The target was the CopG domain protein DNA-binding domain protein of Maridesulfovibrio salexigens.

Target sequence: MNKSVNLKTRITEELHESVKVRAEKEGVSVSHLTRDLIKFGLDEISQADKKMLQQTHQDLCDLMQKNVQIGSNLNQIAYHLNSGKLTDLNELKEAHSEMREQFASTIKAMRTLKSEIDERVR

Starting minibinder sequence: MLSKIERKKFDKELEKAKKILVRAYVIQMTILEKLEKMGDKDLKKFLKEAEKDMKKIKKDFLLIMPKEELEELIKYFEEEEKKK

In silico complex, binder last:
Amino acid sequence: MNKSVNLKTRITEELHESVKVRAEKEGVSVSHLTRDLIKFGLDEISQADKKMLQQTHQDLCDLMQKNVQIGSNLNQIAYHLNSGKLTDLNELKEAHSEMREQFASTIKAMRTLKSEIDERVR
Amino acid sequence: MLSKIERKKFDKELEKAKKILVRAYVIQMTILEKLEKMGDKDLKKFLKEAEKDMKKIKKDFLLIMPKEELEELIKYFEEEEKKK
């Protein structure tokens, strides 16, 4: 898509040289880098990236809530056992199995989310 | 494309999530230790299997953080649990 508007402004020779050096380092034109810097200064990110960040944050919150809940449930079971009250062994085994699966799922999800973020940072 | 600012925000959230997860791991270890101290014969096989599961979970943490960081967090949360 062709650019449709020229933006004119004066800048110092020092600033101009800094932009040129960075553009060469990044392998892009001065015009391209200038447009990117303006977009960054205006806090514009793609809607896909914004949506992904929102979903990633929500996914992390959901995982944290599940881990806290599982820990609380198991701690209540341990409290009853410490009070001398026997609990159903099957109930204890199921709670532990759910905790084990949640830890594995959470760690896998954290690796996946970090990989997705690393892939999109350029 | 993510900026360095957005990446930094995500890294902060990830660090918070790692701490919560390690804390839950320490709480579960504390629960299993309490169950072991009860000396209930019917729990013996379960506790042996649970110990293997917790060793695997501890190893899996190394997929998302360095060993030195993990041990530091475990020690911190273990001291926190002792105050209860």

All structures and binding effects described here were predicted by computation, and none was measured.

With Asp40Tyr, the binder of the first trial likely ranked alongside the parent sequence, meaning the best design so far. Asp40, in a binder loop, had no stable partner, whereas tyrosine rested against target Leu86. The added contact brought no evident benefit, and aspartate was retained.

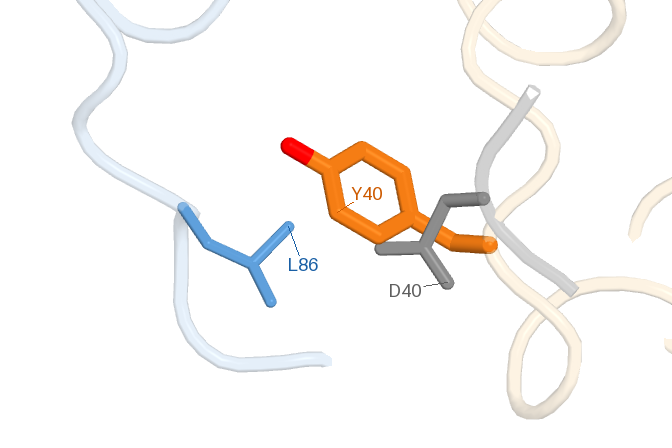
Asp40Tyr beside target Leu86, with the old side chain gray, the new one orange and target residues blue. Only one of the repeated predictions is pictured each time, with dashes for its possible hydrogen bonds; a bond that most other predictions lack is treated as absent in the text.

The predicted effect of Glu13Thr on binding was favorable. In the binder's first helix, glutamate had contacted only target Leu60. Threonine kept that contact, added His57 and Met64, and hydrogen-bonded to His57. Its hydroxyl and methyl groups plausibly suited this partly polar, partly hydrophobic patch, and the variant became the parent sequence.

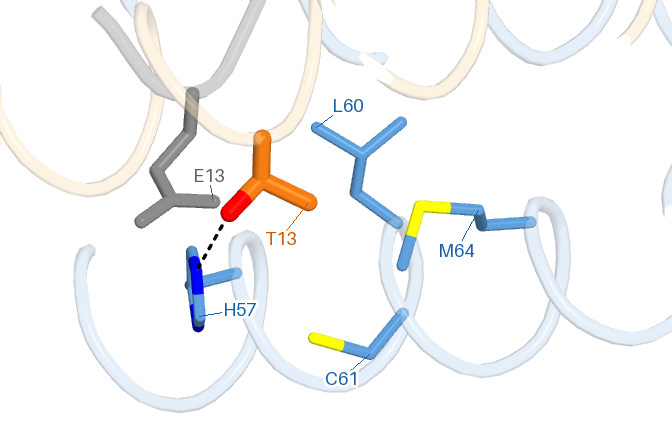
Glu13Thr with target His57, Leu60, Cys61 and Met64.

Ala50Gly yielded a binder expected to grip the target about as firmly as the parent sequence. Alanine, in the second helix, lay against target His96, which glycine only grazed. The methyl group seemed dispensable, but the substitution was not adopted.

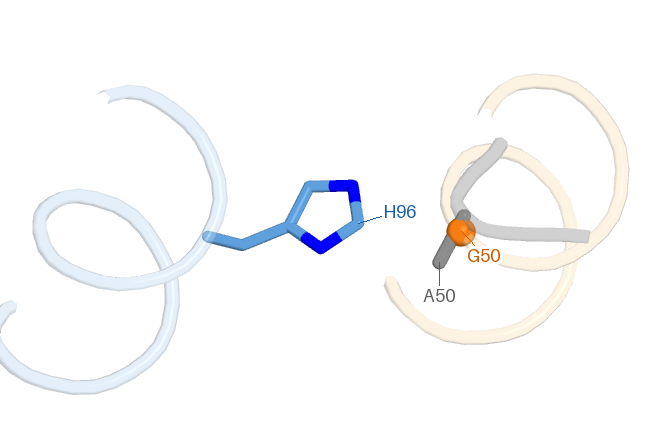
Ala50Gly beside target His96.

With Thr13Trp and Met38Val in place, the binder was predicted to underperform the parent sequence, and both were discarded. Tryptophan still met target His57 and Leu60 but lost the hydrogen bond and the Met64 contact, while valine gave up a marginal contact with target Leu86. Position 13 seemed the likelier cause, although the trial did not separate them.

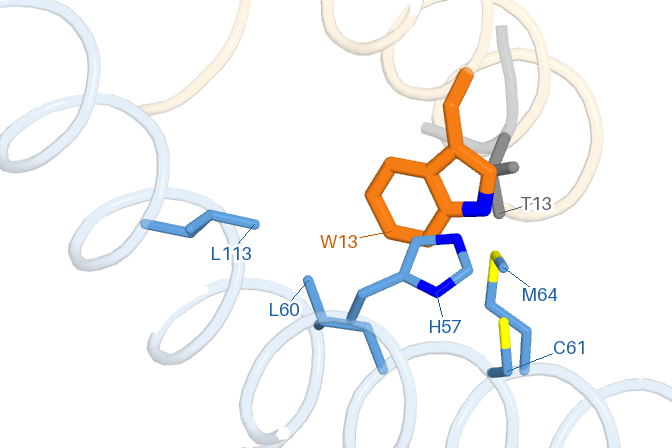
Thr13Trp with target His57, Leu60 and Met64.

Modelled engagement of the target by the Lys84Leu variant waned, so lysine stayed. This C-terminal binder residue had only brushed target Asn75, and leucine found no lasting partner. A backbone hydrogen bond from binder Ala17 to target Asn67 also disappeared, but the contacts offered no clear explanation.

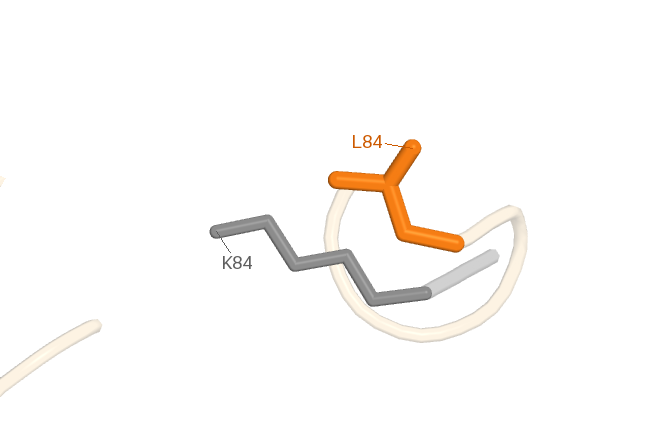
Lys84Leu, with the old binder overlaid on the new pose.

Once Leu21Ile and Lys34Arg were in the first helix, predicted affinity was essentially unchanged, and neither was kept. Leucine had touched target Asn67, Phe103 and Thr106, whereas isoleucine reached only Thr106. Arginine preserved lysine's hydrogen bond to target Asn82. Conserving the chemical character of both positions apparently sufficed.

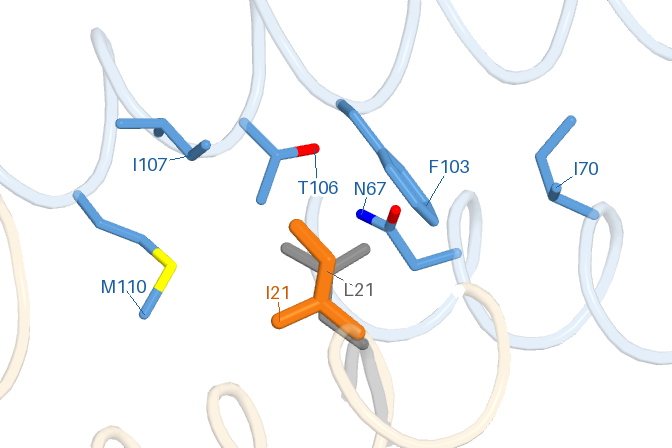
Leu21Ile with target Asn67, Phe103 and Thr106.

With Ile31Leu and Phe46Ile, the binder likely ranked below the parent sequence, which was retained. In the first helix, Leu31 kept target Ile77 and Ala78 but lost Leu74 and Leu81. In the second, Ile46 kept target Lys93 but exchanged Leu92 and His96 for Leu89. Poorer packing at either site could have been responsible.

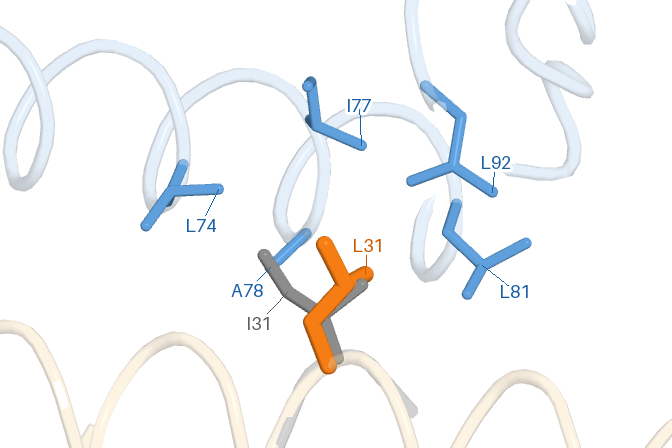
Ile31Leu with target Leu74, Ile77, Ala78 and Leu81.

The computed effect of Phe10Leu together with Ile31Leu was neutral, and the pair was set aside. Phe10 had spanned target Thr56, His57, Leu60, Leu113, Lys114 and Ile117, of which the smaller leucine retained His57 and Ile117. Leu31 again lost target Leu74 but this time held Leu81. Its tolerance here suggested, without proving, that Phe46Ile had contributed to the preceding decline.

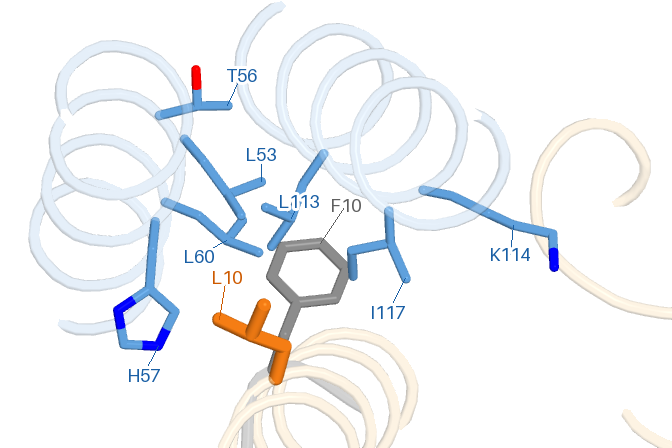
Phe10Leu with target Thr56, His57, Leu60 and Ile117.

Leu63Met yielded a binder predicted to hold the target about as tightly as the parent sequence. Both side chains reached from the second helix to target Ile107 and Arg111, consistent with one hydrophobic residue standing in for another of similar size. Leucine remained.

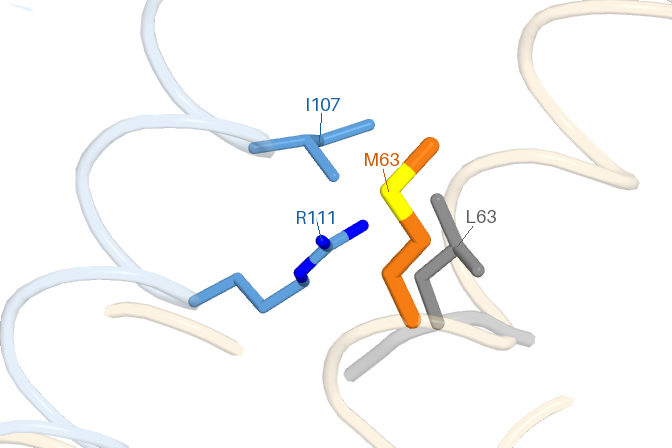
Leu63Met with target Ile107 and Arg111.

With Leu21Arg and Lys34Glu in place, the binder fell far short of the parent sequence in the predictions, and both were rejected. Arg21 remained against target Phe103 and Thr106 but lost Asn67, Glu34 lost the hydrogen bond to target Asn82, and the binder shifted on the target. Placing a charge in a largely nonpolar site was probably costly, although the charge reversal at position 34 may also have mattered.

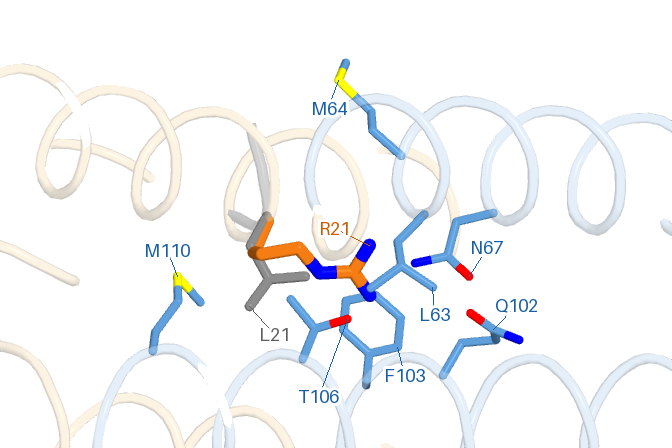
Leu21Arg with target Asn67, Phe103 and Thr106, the old binder overlaid on the new pose.

Predicted engagement of the target by the Glu6Arg variant weakened, and glutamate was kept. Either residue, early in the first helix, lay against target Leu53, so the local contact did not explain the result. Further along, binder Phe10 lost target His57 and binder Thr13 lost target Met64, suggesting an indirect effect.

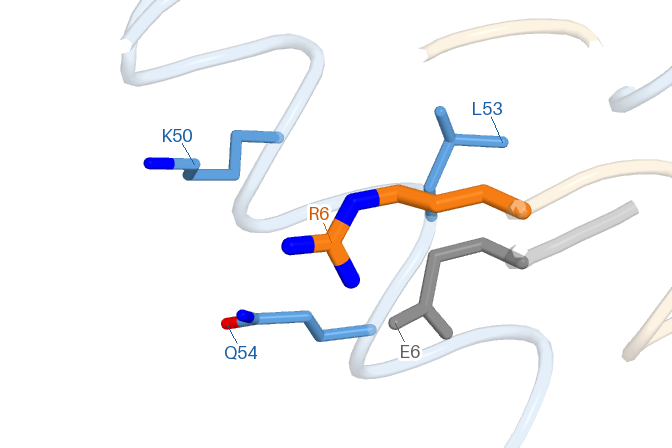
Glu6Arg with target Lys50, Leu53 and Gln54.

Once Asp53Asn was in the second helix, computed affinity was higher, and this variant became the parent sequence. Asparagine preserved the hydrogen bond to target His96 and the packing against target Arg100, but gave up the salt bridge to that arginine. These changes did not readily explain the gain. Contacts also rearranged elsewhere, including a new backbone hydrogen bond between binder Met1 and target Glu44.

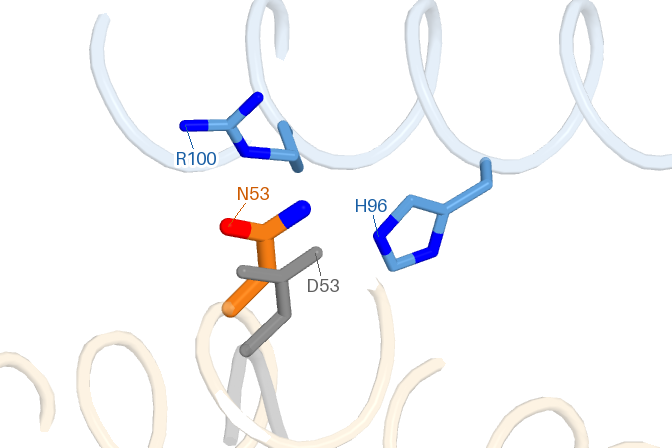
Asp53Asn with target His96 and Arg100.

Thr13Ile yielded a binder expected to grip the target far less firmly than the parent sequence, and it was dropped. Isoleucine contacted target His57 and Leu60 but lost Met64 and the hydrogen bond to His57. Because isoleucine shares threonine's branched shape but lacks its hydroxyl, this single substitution pointed to the value of a small hydrogen-bonding side chain.

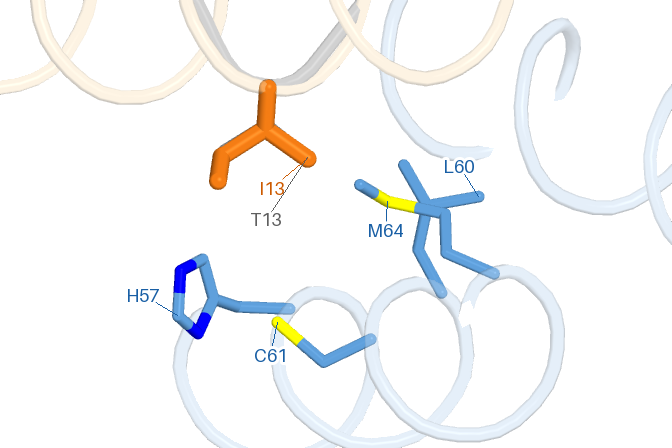
Thr13Ile with target His57, Leu60 and Met64, the old binder overlaid on the new pose.

With Ile31Trp in place, the modelled binder underperformed the parent sequence by a wide margin. Isoleucine had fitted among target Leu74, Ile77, Ala78 and Leu81, whereas tryptophan lost Ile77 and Leu81 and reached Leu92. The indole was probably too bulky for a site that had tolerated leucine in one pairing, and isoleucine stayed.

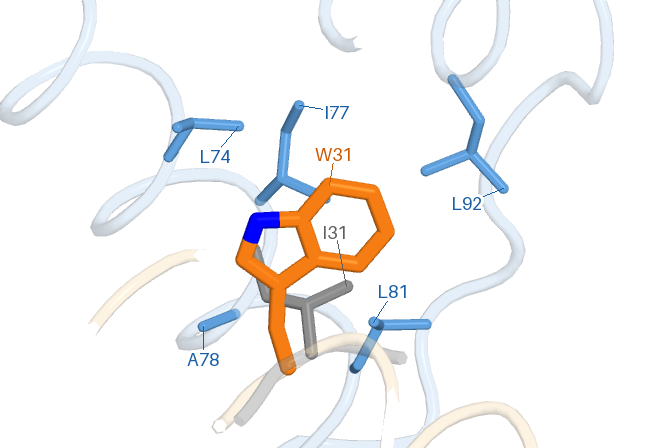
Ile31Trp with target Leu74, Ile77, Ala78, Leu81 and Leu92.

Computed engagement of the target by the Phe46Trp variant persisted largely unchanged. Tryptophan lost target Leu89 but maintained Leu92, Lys93 and His96. Since isoleucine here had lost Leu92 and His96, an aromatic ring appeared better able to span this surface. Phenylalanine was retained.

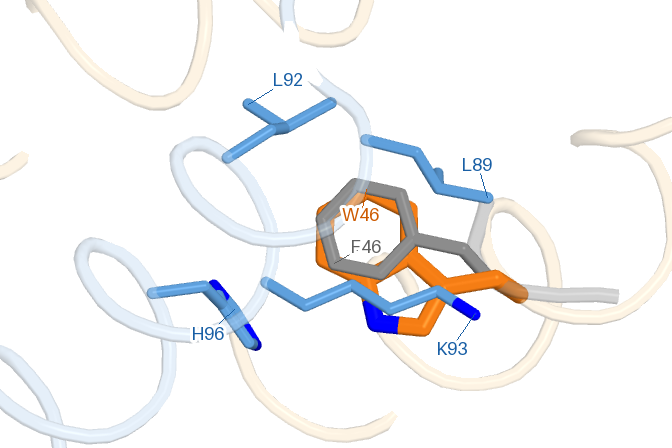
Phe46Trp with target Leu89, Leu92, Lys93 and His96.

Once Leu21Ala was in the sequence, predicted affinity was much lower, and the variant was discarded. Leucine's packing against target Asn67, Phe103 and Thr106 gave way to glancing contacts with Phe103, Thr106 and Met110. Taken with the isoleucine and arginine variants, this implied a need for both bulk and hydrophobicity.

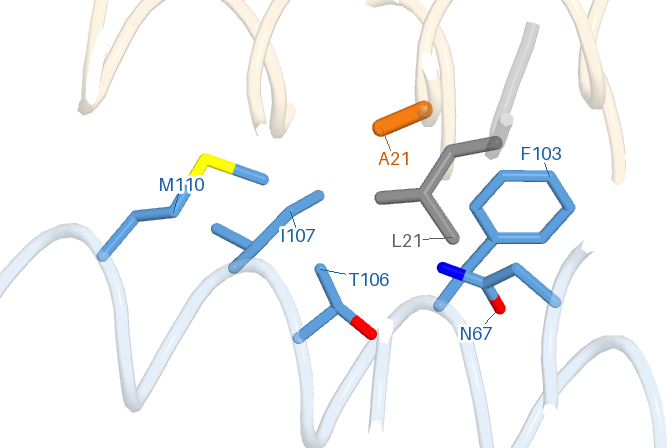
Leu21Ala with target Asn67, Phe103, Thr106 and Met110.

With Ile20Val and Asn53Asp, the binder likely ranked level with the parent sequence, and neither was adopted. Valine, in the first helix, preserved contacts with target Met64, Asn67 and Val68, while aspartate restored the salt bridge to target Arg100. Reversing the earlier favorable substitution thus carried no evident cost in this pairing, so either valine compensated or asparagine's advantage depended on context.

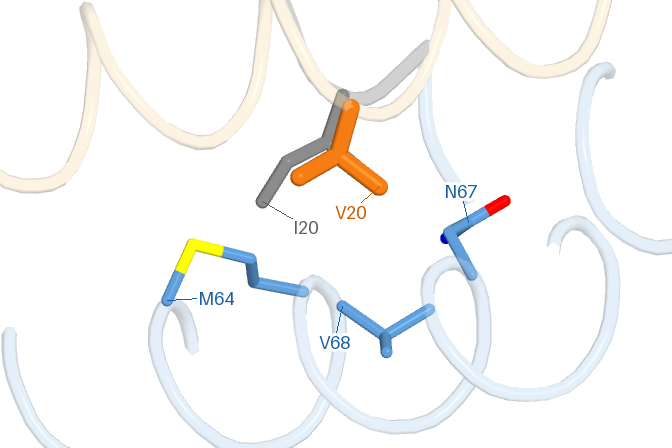
Ile20Val with target Met64, Asn67 and Val68.

The predicted effect of Arg7Asn combined with Leu43Tyr was favorable, and both were carried forward. In the first helix, Arg7 had rested on target Val121, whereas asparagine only skimmed Ile117 and Val121. In the second, Leu43 had contacted target Leu89 alone. Tyrosine added Leu86 and Leu92 and hydrogen-bonded to the backbone of target Thr87. A ring among leucines, with its hydroxyl bound to the target loop, offered a plausible explanation, although neither substitution was tested alone.

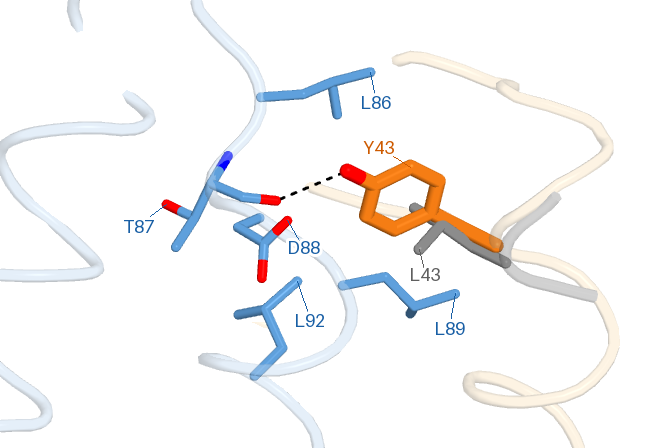
Leu43Tyr with target Leu86, Thr87, Leu89 and Leu92.

The best design overall combined Arg7Asn, Glu13Thr, Leu43Tyr and Asp53Asn. It ranked far above the starting design in predicted binding, and its interface was modelled with confidence.

Final sequence: MLSKIENKKFDKTLEKAKKILVRAYVIQMTILEKLEKMGDKDYKKFLKEAEKNMKKIKKDFLLIMPKEELEELIKYFEEEEKKK

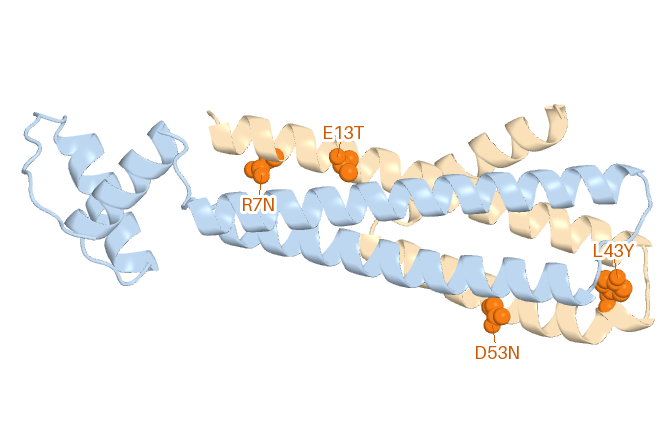
The final complex, with the target pale blue, the binder pale orange and side chains that differ from the start shown as orange spheres.

Overall, the predictions favored a binder whose two helices presented a hydrophobic face punctuated by hydrogen bonds. The clearest preferences were for threonine at binder position 13, bonded to target His57, and for medium-sized aliphatic residues at position 21, against target Phe103 and Thr106, and position 31, among target Leu74, Ile77, Ala78 and Leu81. Less direct evidence supported an aromatic residue at binder position 46, tyrosine at 43 alongside asparagine at 7, and lysine or arginine at 34 to reach target Asn82. Asparagine was favored at binder position 53, possibly depending on context, and binder Glu6 and Lys84 fared better than their replacements for unclear reasons.

Binder positions 10, 20, 40, 50 and 63 tolerated the substitutions tried without improving. The predictions most strongly disfavored isoleucine at 13, alanine at 21, tryptophan at 31, and the combination of a charge at 21 with a charge reversal at 34.